Mutating a minibinder against a putative 3-methyladenine DNA glycosylase

Target, from an unclassified Cenarchaeum (possibly one domain of the protein): MILPRKFYCNKTNLVATSLLGKRLVRTINNVKLSGIIQETEAYGHHDDPDSHAYNGRTNRNSPMFGEVGRVYVYFIYGMHYCFNVVCRAPDVMAGAVLIRSIKPEDGVSHMMANRKRETLTNLTDGPAKLTQSLRITTEQNNEDLTTYGTIHIEDANMAPQNIVRKSRVGVKSTIDWNFSCSF

Starting binder, 67 residues: MKKLTKKQKEFREIIKTLGFEELEEVIEDKLEDGEITEEEYKEKKEITKDLKDIYEEFPDDFFELNN

Predicted structure:
Amino acid sequence: MILPRKFYCNKTNLVATSLLGKRLVRTINNVKLSGIIQETEAYGHHDDPDSHAYNGRTNRNSPMFGEVGRVYVYFIYGMHYCFNVVCRAPDVMAGAVLIRSIKPEDGVSHMMANRKRETLTNLTDGPAKLTQSLRITTEQNNEDLTTYGTIHIEDANMAPQNIVRKSRVGVKSTIDWNFSCSF
Amino acid sequence: MKKLTKKQKEFREIIKTLGFEELEEVIEDKLEDGEITEEEYKEKKEITKDLKDIYEEFPDDFFELNN
Repeated sequence: MILPRKFYCNKTNLVATSLLGKRLVRTINNVKLSGIIQETEAYGHHDDPDSHAYNGRTNRNSPMFGEVGRVYVYFIYGMHYCFNVVCRAPDVMAGAVLIRSIKPEDGVSHMMANRKRETLTNLTDGPAKLTQSLRITTEQNNEDLTTYGTIHIEDANMAPQNIVRKSRVGVKSTIDWNFSCSF
Repeated sequence: MKKLTKKQKEFREIIKTLGFEELEEVIEDKLEDGEITEEEYKEKKEITKDLKDIYEEFPDDFFELNN
């Protein structure tokens, strides 16, 4: 069952935790690719110095300030895409959750082709790898996750196990908004 | 205080998202896929290594170096 907009209308760190075990679905030419979300990172507003939104709204980060339940994708310095979900509490002006890792499910052969790989090993276990596997680019920016389009998130009826909370990747920080689980 | 070049600052922003490990994997993939030349590969690897050395020496200040 597709996650409704209300799911994303909550504290960003709670949405990041609640997304664990949900199914990310990407549809390309009527082919469904899917994976189970296993690692997320929450990014806030002026309470979060490491957020794109910390210093206010820009053209790039504009989706973080927009309607919850929409896609925020950016391409950074010619290197890779990052796939985010816009979510925040009603009284917060900006927020997003970065999807960092998924466990591949449907469409694995297409994901392997998209990454020019022949194995499941390291196929979707990082933010650059999962966007390449699912062919997520800025073309999906601002798409609505609460409708059946090219991207959505749905309930997979999977209870995440051993939820781990830690500092976000790549920096030392007192903000522990990286969430991961096993199945 | 150490000054970072424009490209080093760009890579620092990438590291904030990917970390060093995935960034190195992405650089290897781009070479294998023909997306970058051997010269571009060597440059990206050198920038990444220099930033890793700076991070290891100044881990608390790394993202605030102006570098």

Every structure and outcome here is a model's prediction, not a measurement.

Binder helix 1 lies along the target's I76, Y77, M79, H80, C82 and P127. Helix 2 meets target M79, A128 and a basic patch of R115, K116, R117 and K129, while helix 4 touches the target loop around G170. Each trial mutates the current lead, initially the starting binder, and is compared with it.

1. What does E22->Y in helix 2 do to affinity? Result: Predicted affinity drops sharply, and the binder has no reliable placement. The glutamate hydrogen-bonds to the backbone of target A128 and K129, a grip that a bulky tyrosine probably cannot reproduce.

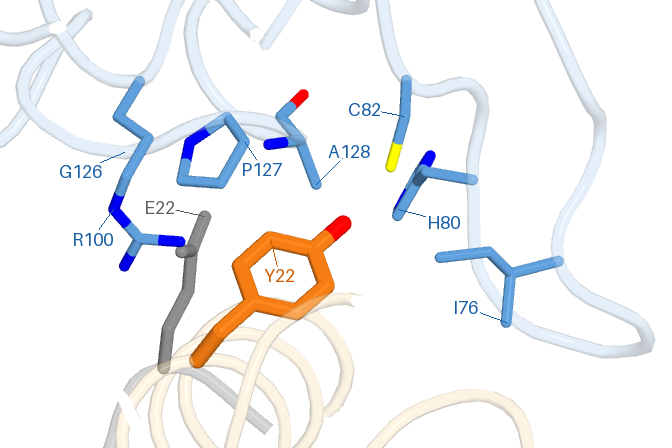
E22->Y near target G126, P127 and A128, with the old side chain gray, the new one orange and target residues blue. The close-ups each come from a single predicted structure, whose polar contacts are dashed; the text goes by what most predictions agree on, which may be fewer bonds.

2. Is binding better after E13->R in helix 1, or not? Result: Not better; it is predicted to be worse. Arginine keeps the glutamate's contact with target Y77, reaches I76 and hydrogen-bonds to H52. Elsewhere, binder T17 leaves target C82 and contacts around target M79 are reshuffled, with no clear cause for the decline.

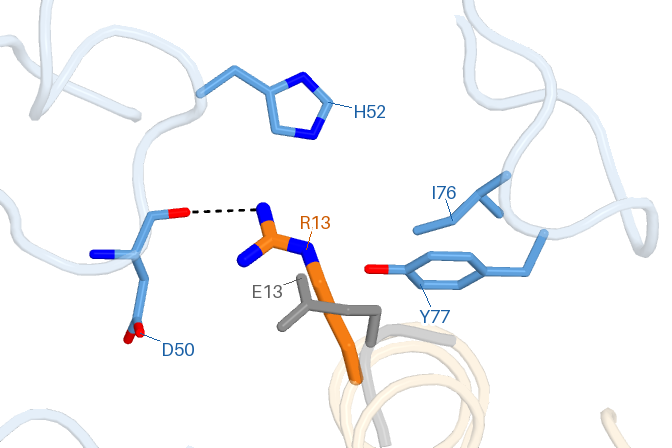
E13->R beside target H52, I76 and Y77.

3. Do E10->Q, T17->I and F63->W cost us any binding? Result: No, predicted binding improves, and this becomes the current lead. In helix 1, Q10 still rests on target Y77. I17 trades target H80 for Y74, keeping C82, P127 and its backbone hydrogen bond to R100. In helix 4, W63 stays against target G170 and V171. Isoleucine may suit its largely nonpolar surroundings, but no mutation is tested alone.

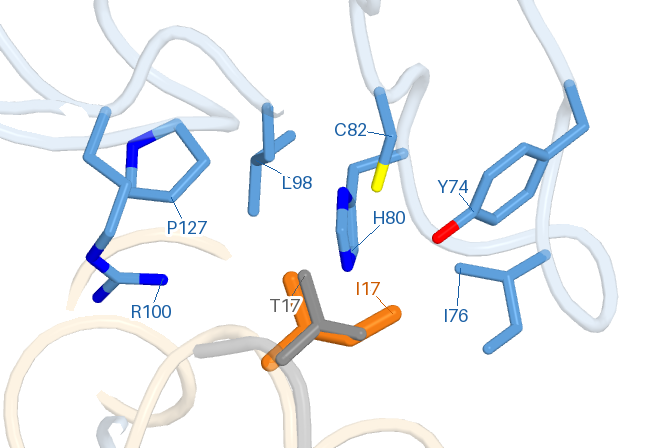
T17->I among target Y74, C82, R100 and P127.

4. What do I14->Y, K16->Y and D60->M do to affinity? Result: They greatly reduce predicted affinity, leaving the docking uncertain. In the current lead, I14 nestles against target I76, Y77 and M79, K16 lies on G170 and V171, and D60 grazes K172. Crowding at position 14 is one possible cause.

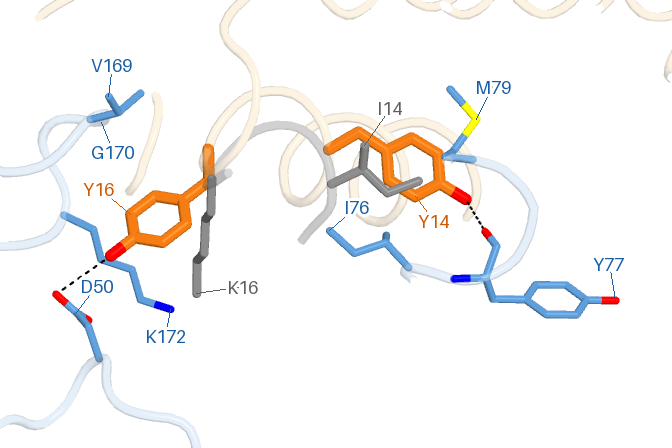
I14->Y and K16->Y near target I76, Y77, M79 and G170.

5. Is binding better after I14->N, K16->R, D60->Y and E64->D? Result: No, it is predicted to be far worse, with no dependable complex. Asparagine puts a polar group in I14's nonpolar seat, which may matter more than the changes facing the target's G170 to K172 loop.

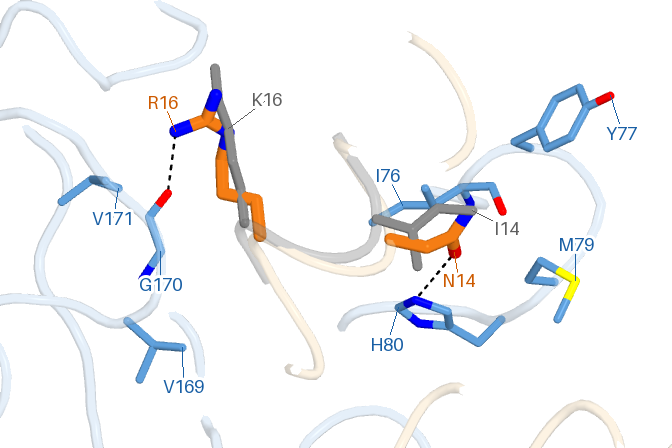
I14->N and K16->R near target I76, Y77, M79 and V171.

6. Does F11->W in helix 1 cost us anything? Result: Yes, predicted binding weakens. Either ring touches target M79, but with tryptophan, binder L23 and V26 leave that methionine and K44 meets it. The larger ring may fit less well, though the contacts do not settle this.

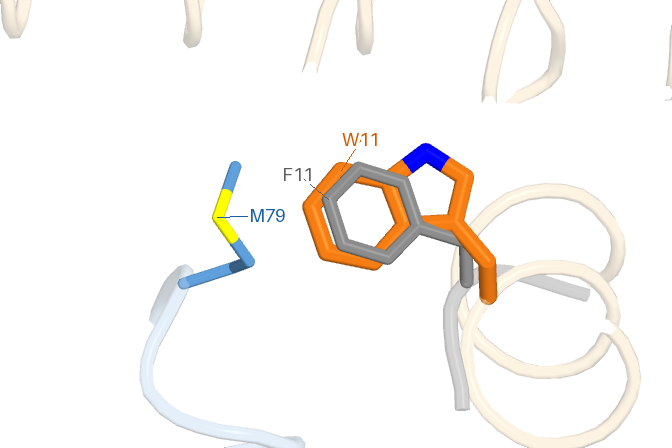
F11->W beside target M79.

7. What does E25->D in helix 2 do to affinity? Result: It lowers predicted affinity. The salt bridge to target K129 survives, but binder E22 loses some contact with target A128. Perhaps the shorter acid holds its bridge at the expense of the neighboring fit.

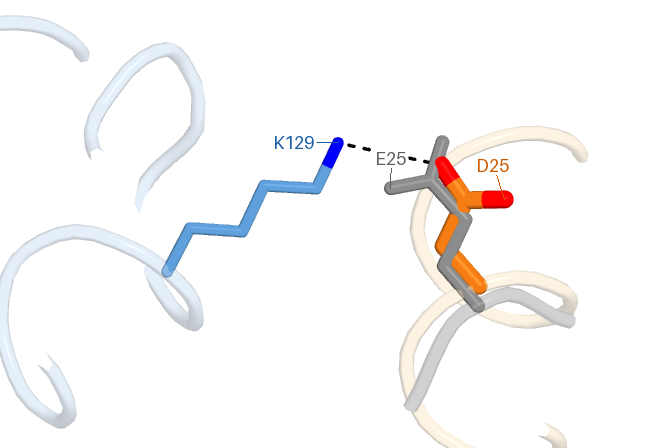
E25->D facing target K129.

8. Is binding better after E13->R, I17->V, G19->A and E25->K? Result: No, it is computed to be much worse, without a trustworthy pose. Lysine replaces the acid paired with target K129, inviting repulsion, and valine offers target C82 and P127 less bulk. Alanine enlarges a loop residue skimming target V169, and R13 has already fared poorly alone. Their separate effects here are unknown.

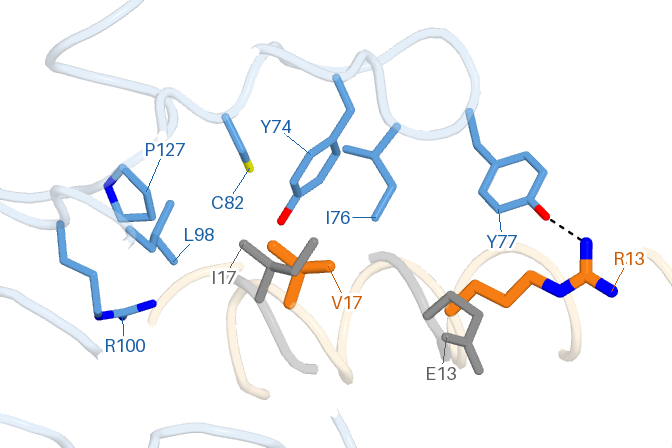
I17->V and E13->R near target Y74, Y77, C82 and P127.

9. Do I14->T, L18->M and E25->L cost us binding? Result: Yes, the predicted loss is large, and no convincing complex forms. Leucine cannot make E25's salt bridge to target K129, threonine makes position 14 smaller and more polar, and methionine reshapes the residue lying against target H80, P127 and A128. Any of these could contribute.

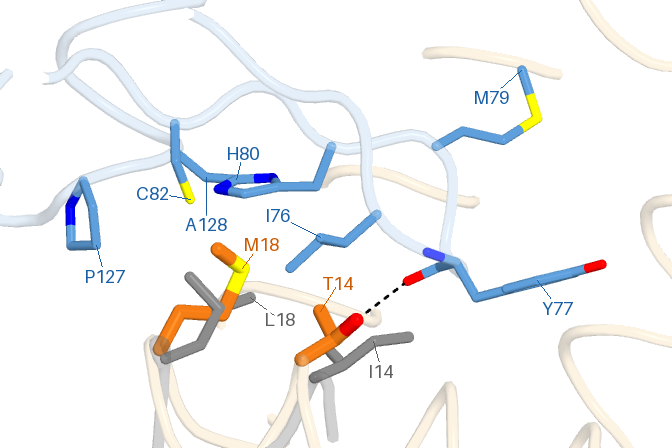
L18->M and I14->T near target I76, M79, H80 and P127.

10. What do E13->L, L18->Q, E22->M and E32->N do to affinity? Result: Predicted affinity falls steeply, and the binder's position is unresolved. Methionine lacks E22's carboxylate for bonding to the target backbone, while glutamine makes L18's contact polar. These seem likelier causes than the changes at E13, beside target Y77, or E32, which has no lasting partner.

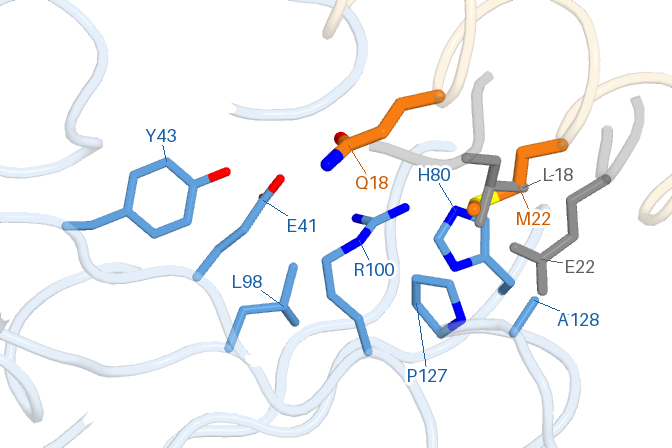
E22->M and L18->Q, laid onto the earlier design's pose, near target H80, R100, P127 and A128.

11. Is binding better after I17->F, V26->W, D29->Y and D33->E? Result: No, it is predicted to be far weaker, with no settled pose. Large rings replace I17 by target C82 and V26 by target M79, possibly overfilling both spots. Tyrosine also removes the acid bridging to target R115 and R117, while E33 lengthens the one facing K116.

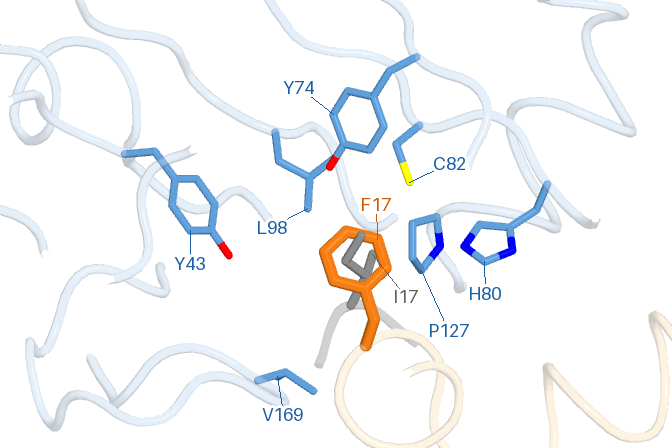
I17->F among target Y74, H80, C82 and P127.

12. Do E25->D, V26->F and D33->E in helix 2 cost us anything? Result: Yes, modelled binding suffers heavily, and the docking is unreliable. The acids facing target K129 and K116 keep their charge but change length. D25 alone does less harm, so the ring beside target M79 or the longer E33 probably adds to it.

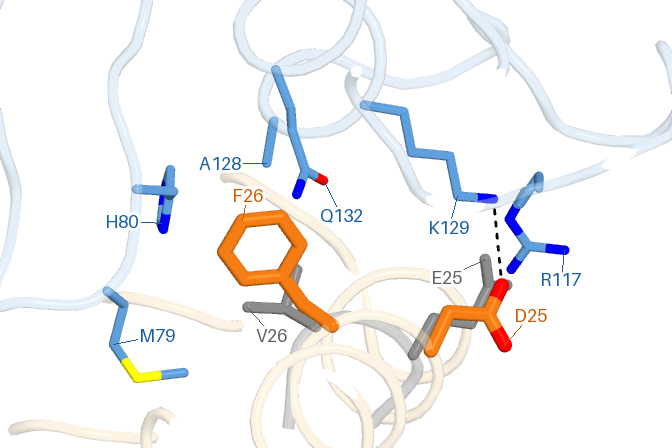
V26->F and E25->D near target M79, R117 and K129.

13. What do L18->F, E32->V and K44->G do to affinity? Result: They cut predicted affinity severely, leaving no credible placement. E32 and K44 have little target contact to lose. Phenylalanine may crowd target H80 and P127, or glycine may loosen binder helix 3.

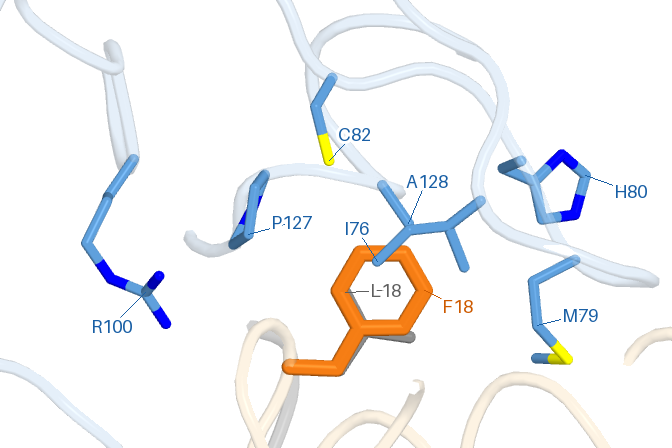
L18->F among target H80, P127 and A128.

14. Is binding better after E64->K in helix 4, or not? Result: Not better; predicted binding is about unchanged, and the current lead stays. The glutamate only brushes target K172 and the lysine finds no stable partner, so charge here seems to matter little. Binder W63 adds a hydrogen bond to the backbone of target G170.

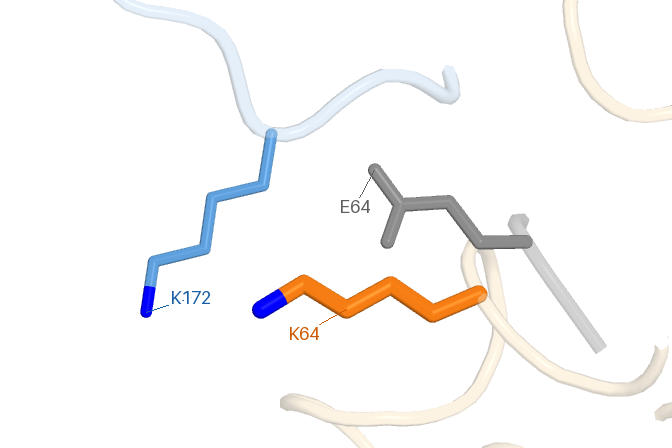
E64->K near target K172.

15. Does E13->K cost us anything? Result: No, predicted binding holds about level, and the current lead stays. Lysine keeps contact with target Y77 and adds a hydrogen bond to it, while binder F11, L23 and V26 leave target M79. Positive charge alone therefore seems not to explain the arginine result.

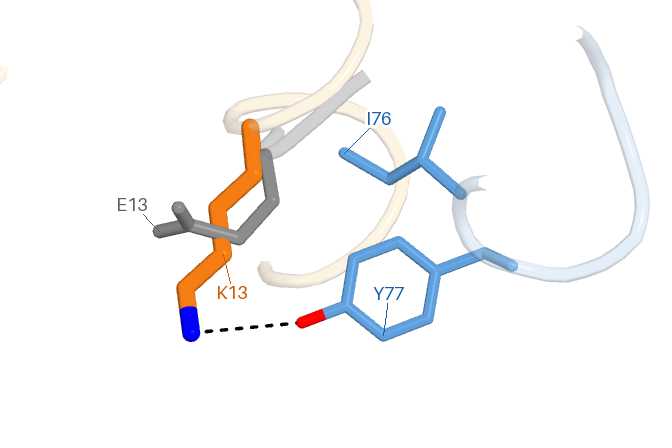
E13->K beside target I76 and Y77.

16. What does E13->D do to affinity? Result: It raises predicted affinity, and this becomes the current lead. Aspartate also touches and hydrogen-bonds to target Y77, and the same binder residues leave target M79. The short acid may hold that bond in a better geometry, but the contacts alone do not separate it from lysine.

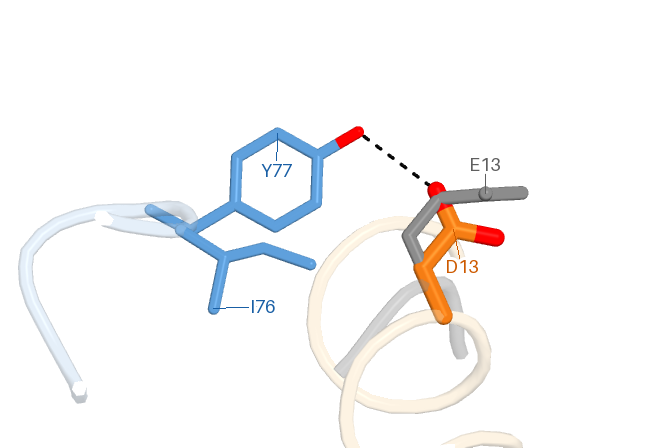
E13->D beside target I76 and Y77.

17. Is binding better after I14->T, I17->A and L23->I? Result: No, it is expected to be far worse, and the pose is in doubt. Shrinking I14 and I17 probably strips nonpolar contact from target Y77, M79, C82 and P127. Binder L23 is only just touching target M79 beforehand.

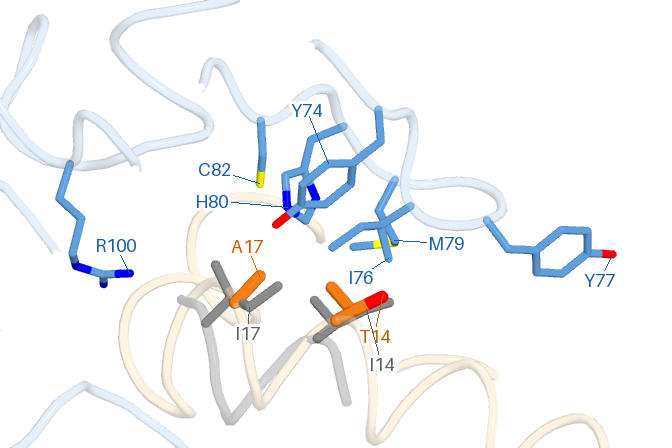
I17->A and I14->T near target I76, Y77, M79 and C82.

18. Do E32->K, P59->G, E64->F and N67->Q cost us binding? Result: No, predicted binding gains, and this becomes the current lead. F64 lies against target G170 and K172, where glutamate made only a glancing contact. Loop residues G59 and Q67 have no regular partner, and K32 sits near the like charge of target R117. Binder E25 gains a salt bridge to target R115 and D29 reaches Q132, while D33 loses some contact with K116. The new ring may help, but its effect is not isolated.

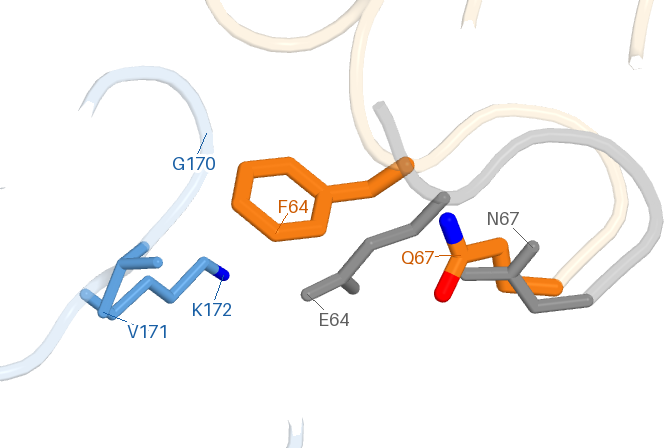
E64->F and N67->Q near target G170, V171 and K172.

The best design carries the mutations of trials 3, 16 and 18. It has a confidently modelled interface and is predicted to bind far better than the start.

Final binder: MKKLTKKQKQFRDIIKILGFEELEEVIEDKLKDGEITEEEYKEKKEITKDLKDIYEEFGDDFWFLNQ

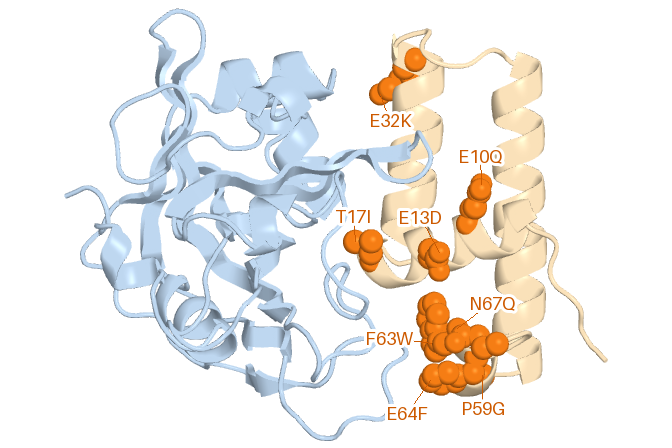
The whole final complex, target pale blue and binder pale orange, with side chains that differ from the start as orange spheres.

What does this target want? On helix 1, the predictions favor aliphatic side chains: I14 against target I76, Y77 and M79, I17 against C82 and P127, and L18 against H80, P127 and A128. Beside target Y77, a short hydrogen-bonding acid does best at binder position 13.

On helix 2, they favor E22 for the backbone of target A128 and K129, and acids for the basic patch: binder E25 and D29 toward target R115 and R117, E25 also toward K129, and D33 toward K116. Binder I27, K30 and K44 surround target M79, with K30 bonding to the target backbone. On helix 4, aromatic W63 and F64 cover the loop around target G170, though both arrive with other mutations.

Single mutations argue against tyrosine at binder position 22, tryptophan at 11, arginine at 13 and aspartate at 25. The predictions also disfavor resizing or adding polarity at 14 and 18, shrinking I17, placing rings at 17 or 26, and removing the acid at 25 or 29, but that evidence comes only from combined mutations.